Side-chain edits at the interface between a nanobody and a putative acyl-carrier protein

The target is a putative bacterial acyl-carrier protein, with the sequence: MSQRFRPAVREFIAENFLFRADAEIADDQSLLESGVMDSTGVLELIAFLETSYGISIEDEEIIPQNLDSVDAMTNYLARKLPVAA

The starting binder is a nanobody (VHH), with the sequence: QVQLVESGGGLVQPGGSLRLSCAASGFYFGWYVMNWVRQPPGKGLEWVSAILLGGRTTYYADSVEGRFTIIRDNDKKMVYLQMTSLKTEDTAVYYCARVSLREFMRRRGLVDPEGQGTQVTVSS

Here is the predicted structure of the unmutated complex.
């Protein structure tokens, strides 16, 4: 699991979907099925990732494997932003 | 491969009721906006209804609002259209269709059907 992205991703979820900074969510927990995130939340999450990391998320990439958990997002970001030598 | 299979159509009298079903496979069903669209005889496609990812937010065309109800079951990968107070102008082939959330927010109602559809005929 990449530590490059996890703190910022967890903070965004806590502040925007849980309304408290001390809220707990497991890193592998489904955000959509758990009710933490709704359809508007998915759009806010996409905007956050695109703005914070300067990436473009294609419609085909809007899938649970990429976006539906802290783990999914950190792995997705690592694929989009590999560390250069 | 994406598959959408519509069923439940038939012949019904004006004022009658009918429930359409759509079975989905081959994509992340819970992560798409699901729609019903219809094609009346000799006319183009007409958007009918949409339901967002969680199933709580729904939209309807003015011509069907108050008469039709869209429902989704994400566990079974099913979408339904409960139709009541049917009118002769509701006669059409009905299709379910998927659209990404981002595309739906840009251009609500512009969807391409992927299944064969189910015929609804409202006639005396």
């Amino acid at each position: 699991m990449s530590q490059r992205f996890r703190p910022a991703v967890r903070e965004f979820i806590a502040e925007n979907f849980l309304f408290r900074a001390d809220a707990e969510i497991a890193d592998d927990q489904s955000l959509l099925e758990s009710g933490v995130m709704d359809s508007t939340g998915v759009l806010e999450l996409i905007a956050f990732l695109e703005t914070s990391y300067g990436i473009s998320i294609e419609d085909e990439e809007i899938i649970p494997q990429n976006l539906d958990s802290v783990d999914a997002m950190t792995n997705y970001l690592a694929r989009k932003l590999p560390v250069a030598a | 491969q994406v598959q959408l299979v519509e069923s439940g159509g038939g012949l019904v009298q004006p004022g009658g009721s009918l429930r359409l079903s759509c079975a989905a496979s081959g994509f992340y069903f819970g992560w798409y906006v699901m729609n019903w669209v219809r094609q009346p005889p000799g006319k183009g496609l007409e958007w009918v209804s949409a339901i967002l990812l969680g199933g709580r937010t729904t939209y309807y065309a003015d011509s069907v609002e108050g008469r039709f109800t869209i429902i989704r079951d994400n566990d079974k990968k099913m979408v339904y259209l409960q139709m009541t107070s049917l009118k002769t102008e509701d006669t059409a082939v009905y299709y379910c269709a998927r659209v990404s959330l981002r595309e739906f927010m840009r251009r609500r109602g512009l969807v391409d059907p992927e299944g064969q559809g189910t015929q609804v005929t409202v006639s005396s």

The site combines a hydrophobic surface, formed by target L32, V42, L43, I62, I63, P64 and L67, with polar residues such as S39 and Q65 and the acidic D38, E50, D59 and D68. Initially, binder Y28 and W31 lie against the region around target P64, binder L52 and L53 meet target S39, binder L101 and M105 touch target L43, and binder S100 and R102 engage target D59. Numbering is sequential along each chain and follows no antibody scheme.

All structures, and all gains, losses and neutral effects, are computed rather than measured. Each round applies one or more edits to the current lead, the best design up to that point, and is compared with it.

Round 1. With G54L, the model suggests, the binder may well bind the target much as before. Binder G54 only grazes target S39, whereas leucine reaches target L32 and D38. There is evidently room for a larger side chain, but the added contact brings no clear advantage, and the starting design remains the current lead.

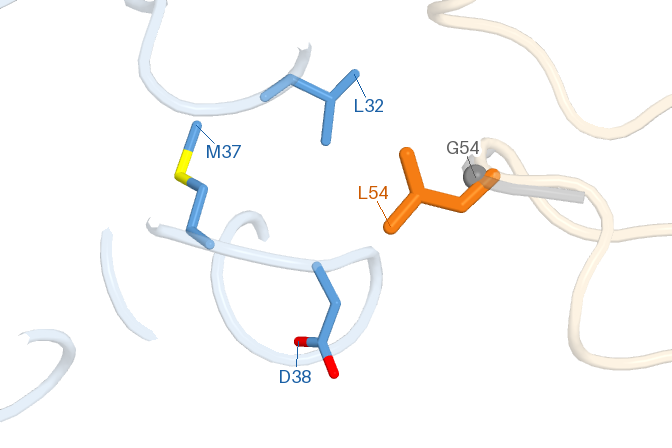
G54L beside target L32, M37 and D38, with the old side chain in gray, the new one in orange and target residues in blue. Each close-up shows one of several predicted models, with close polar atoms joined by dashes; the discussion ignores those that don't recur across predictions.

Round 2. From what the model says, W31L likely diminishes binding severely. The binder's tryptophan spans target L32, V42, I62, I63, P64, L67 and D68, and with leucine in its place the complex cannot be modelled reliably. Leucine is also hydrophobic, so the loss suggests that this patch needs the breadth of the indole ring. W31 is kept.

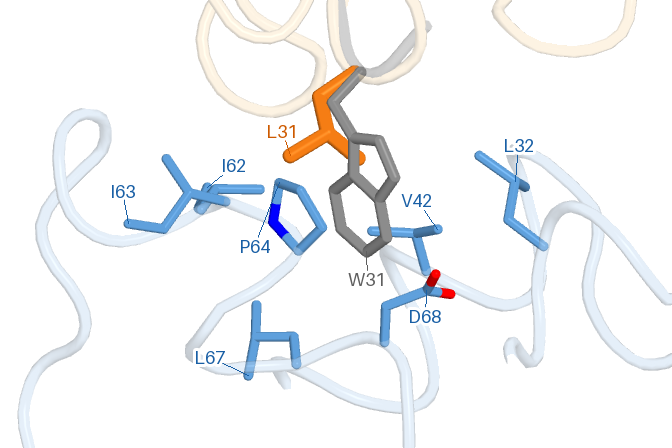
W31L, superimposed on the earlier design's pose, with target L32, V42, I62, I63, P64, L67 and D68.

Round 3. With L52S, the predicted affinity of the binder for the target stays about where it was. Leucine rests against target S39, while serine hydrogen bonds to target D38. The backbones of binder L53 and G54 also gain hydrogen bonds to D38, and binder R56 meets target G35. These gains may merely offset the lost packing and the cost of removing water from polar groups. The edit is not retained.

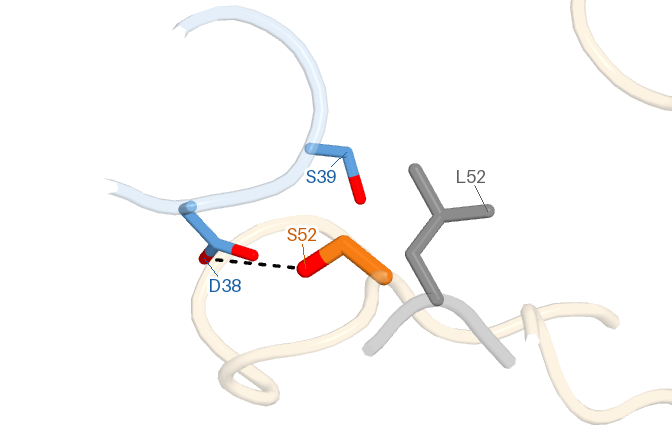
L52S with target D38 and S39.

Round 4. The computed consequence of S100N is strengthened binding. Binder S100 both touches and hydrogen bonds to target D59, whereas asparagine keeps the contact without the bond. The larger amide might fit this polar spot better, but the contacts at this position do not explain the gain. The S100N variant becomes the current lead.

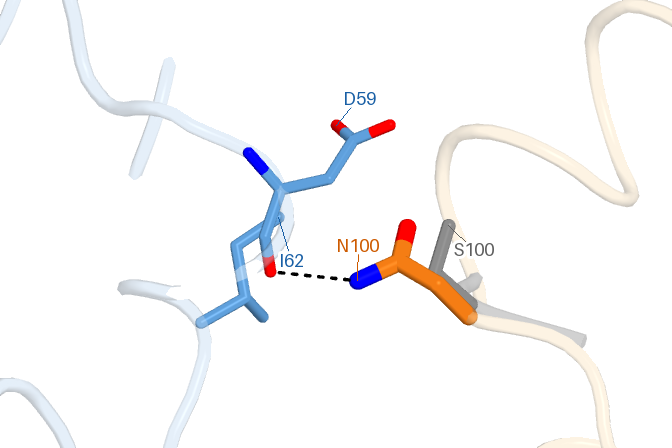
S100N with target D59 and I62.

Round 5. With R102Y, the binder is predicted to bind the target far less avidly. Binder R102 forms salt bridges with target E50 and D59, hydrogen bonds to the backbone of I57 and lies against I62; the tyrosine variant has no dependable placement. A neutral, rigid ring probably cannot replace a flexible side chain whose positive tip engages both carboxylates. R102 stays.

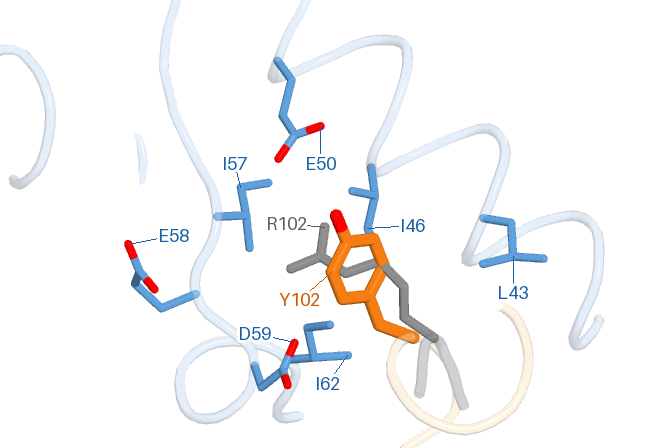
R102Y with target L43, I46, E50, I57, E58, D59 and I62.

Round 6. According to the model, Y28V likely diminishes binding. In the current lead, binder Y28 lies along target I63, P64 and Q65 and hydrogen bonds to Q65. Valine retains only the contact with P64. Its shorter reach and lack of a hydroxyl plausibly account for the loss, and the tyrosine is kept.

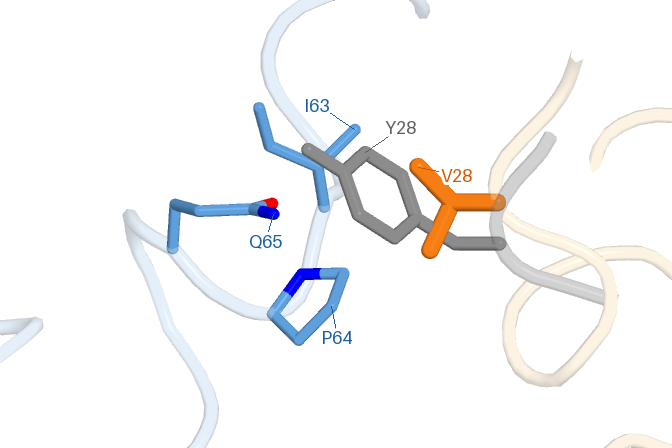
Y28V with target I63, P64 and Q65.

Round 7. With W31V, the computed affinity falls steeply. The broad contact of binder W31 with target L32, V42 and the region from I62 to D68 gives way to a complex of uncertain geometry. As with leucine, a smaller aliphatic side chain seems unable to cover the surface that the indole covers. The current lead is unchanged.

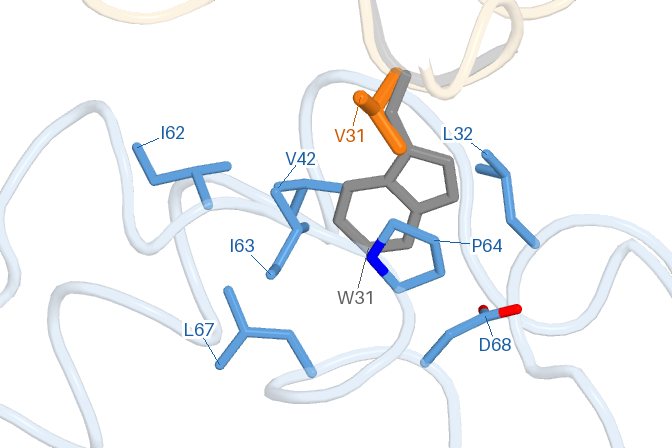
W31V, overlaid on the earlier design's pose, with target L32, V42, I62, I63, P64, L67 and D68.

Round 8. The predicted consequence of Y28E + L52Q is weakened binding. At binder position 28, glutamate still touches target P64 and hydrogen bonds to Q65, but loses the tyrosine's packing against I63 and Q65. At position 52, glutamine keeps the contact with target S39 and adds a hydrogen bond to it. Lost ring packing would agree with the Y28V result, although the effects of the two edits cannot be separated. Neither is carried forward.

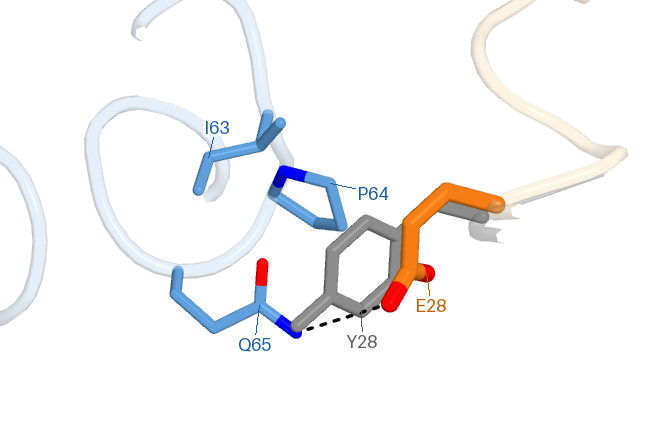
Y28E with target I63, P64 and Q65.

Round 9. With G54L + E103S, the modelled binder may well bind the target more avidly. Binder L54 again reaches target L32 and D38, where glycine only brushed S39. Binder E103 holds a negative charge close to target D59, and serine replaces that pairing with a hydrogen bond. Relief of repulsion is a reasonable explanation, since G54L alone changed little in the starting design. However, E103S is not tested alone, so the gain belongs to the pair. Both edits join S100N in the current lead.

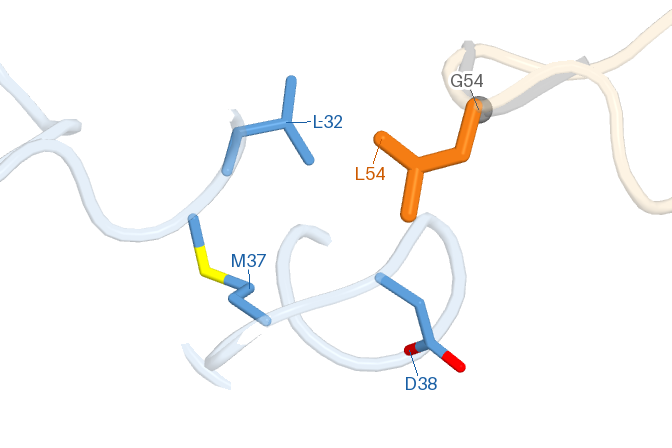
G54L with target L32, M37 and D38.

Round 10. The model indicates that W31R + R102K likely diminishes binding greatly. In the current lead, binder W31 covers the hydrophobic patch, now including target M37, and binder R102 bridges target E50 and D59. The variant yields no trustworthy arrangement of the two proteins. Arginine brings charge to a largely nonpolar surface, while lysine keeps the charge at position 102 but offers fewer hydrogen bond donors. Either edit or both could be responsible, and both are discarded.

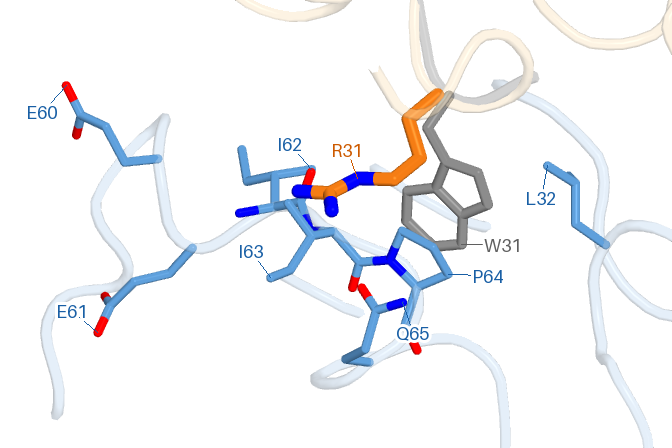
W31R, placed on the earlier design's pose, with target L32 and E60 through Q65.

Round 11. With M105W, the expected affinity falls. Methionine and tryptophan at this binder position both contact target L43, so the larger residue finds no new partner and the contacts leave the loss unexplained. A slender, flexible side chain may simply settle against L43 more easily than a rigid ring. M105 is retained.

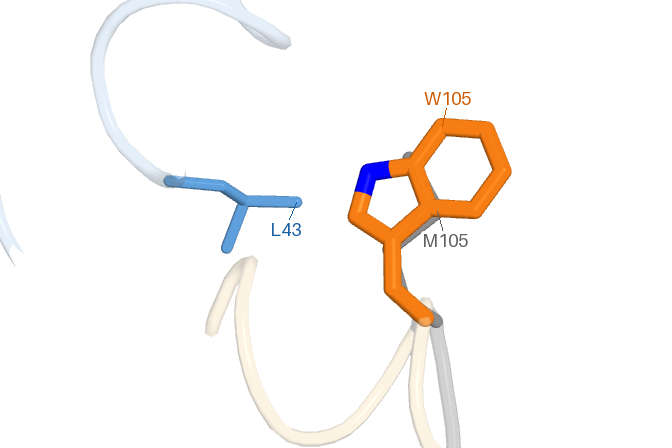
M105W with target L43.

Round 12. The modelled consequence of L52N is weakened binding. Asparagine makes only marginal contact with target S39, against which leucine was packed, and binder M105 loses its contact with target L43. Polarity alone is an unlikely cause, because serine was tolerated here; a small shift across the interface may be involved. The current lead keeps L52.

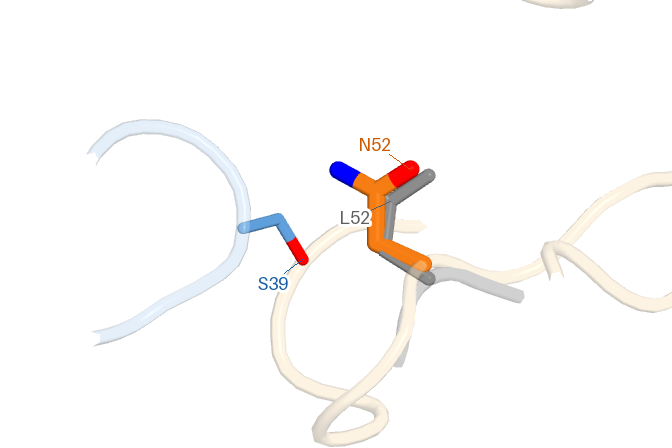
L52N with target S39.

Round 13. With L101I, the prediction is that the binder may well bind more avidly. Isoleucine touches the same target residues as leucine, namely S39, V42 and L43. Elsewhere, binder W31 regains contact with target V42, and binder R102 gains contact with target L43. Moving the branch closer to the backbone preserves size and hydrophobicity, and may let neighbouring residues sit more closely against this target helix. L101I enters the current lead.

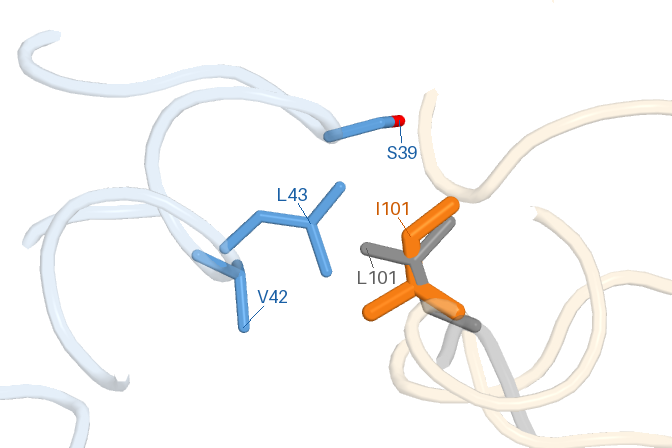
L101I with target S39, V42 and L43.

Round 14. Judging by the model, W31S + I101V likely diminishes binding by a wide margin. Serine removes the binder's large ring from the hydrophobic patch, and valine shortens the side chain that meets target S39, V42 and L43. No reliable binding geometry emerges. The earlier results at position 31 make the missing tryptophan a plausible cause, but the contribution of I101V is unknown. Neither edit is kept.

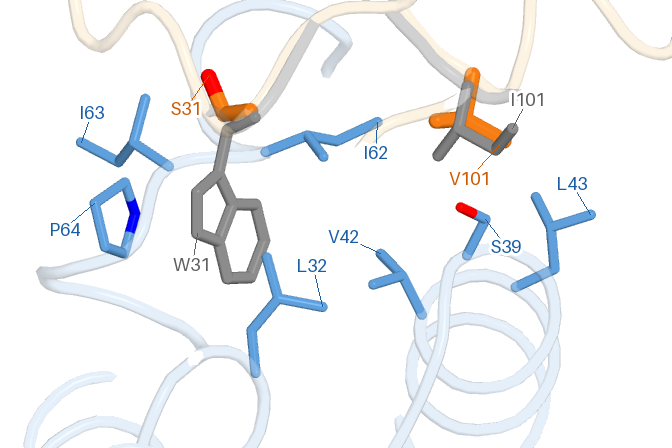
W31S + I101V, superimposed on the earlier design's pose, with target L32, S39, V42, L43, I62, I63 and P64.

Round 15. With L52D + R102L, the predicted affinity falls. Binder D52 keeps the contact with target S39 and adds a hydrogen bond to it, while binder R56 gains a salt bridge with target D38. Leucine at binder position 102 retains only target I62, giving up the salt bridges with E50 and D59, the hydrogen bond to the I57 backbone and the contact with L43. These losses appear to outweigh the gains, although this round alone cannot apportion the effect. The current lead stands.

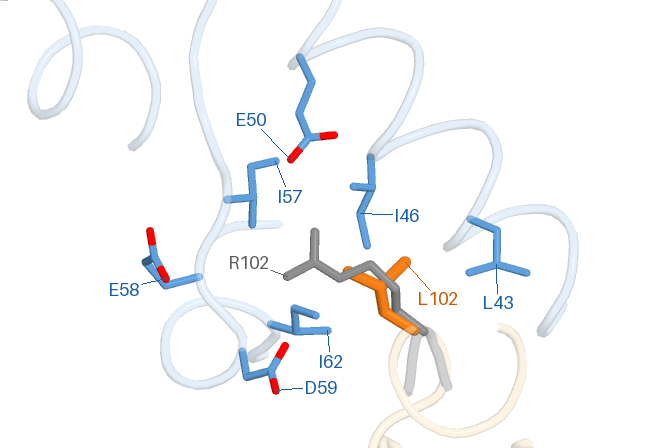
R102L with target L43, I46, E50, I57, E58, D59 and I62.

Round 16. The computed consequence of L52D alone is essentially preserved binding. The binder's aspartate touches target S39, as leucine does, and adds a hydrogen bond that may only repay the cost of desolvating its charge. This neutral result points to R102L as the likely source of the loss in round 15. The edit is not adopted.

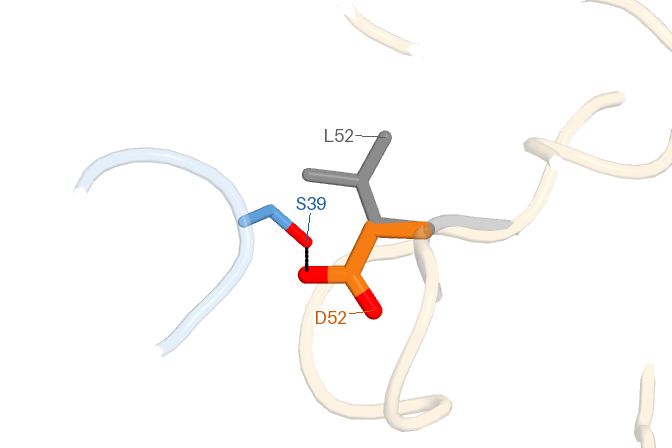
L52D with target S39.

The best design overall carries G54L + S100N + L101I + E103S. It is predicted to bind far better than the starting nanobody, and its interface is modelled with confidence. Its sequence is: QVQLVESGGGLVQPGGSLRLSCAASGFYFGWYVMNWVRQPPGKGLEWVSAILLLGRTTYYADSVEGRFTIIRDNDKKMVYLQMTSLKTEDTAVYYCARVNIRSFMRRRGLVDPEGQGTQVTVSS

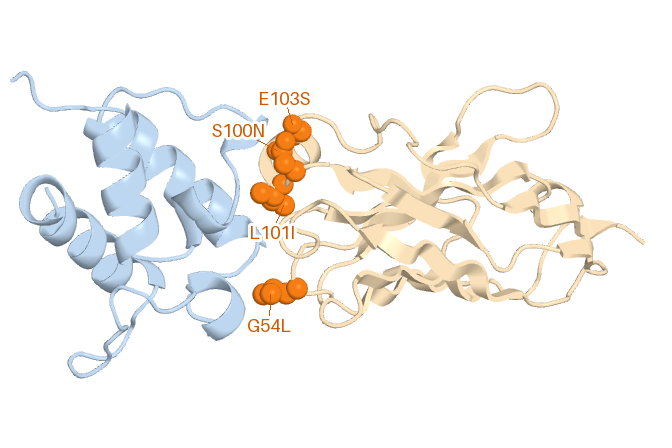
The whole final complex, with the target in pale blue, the binder in pale orange and the side chains that differ from the start as orange spheres.

Against this target, the predictions favor an interface built around binder W31 and R102. Position 31 calls for a broad aromatic side chain over target L32, M37, V42, I62, I63, P64, L67 and D68. Position 102 calls for arginine, whose reach and charge link target E50 and D59 while it also bonds to the backbone of I57. In support, the predictions favor tyrosine at binder position 28, along target I63 to Q65; isoleucine over leucine at 101, against target S39, V42 and L43; and methionine over tryptophan at 105, beside target L43.

Near target D59, the favored binder residues are neutral and polar: asparagine at 100, and serine at 103 when introduced together with leucine at 54. Binder position 52 is more permissive, accepting leucine, serine or aspartate about equally, though asparagine is disfavored. The predictions argue against shrinking the binder's aromatic residues at 28 and 31, against removing the positive charge at 102 and, more tentatively, against placing an acidic side chain next to target D59. They also give little reason to pursue extra hydrogen bonds around target D38 and S39, which bring no computed gain in these variants.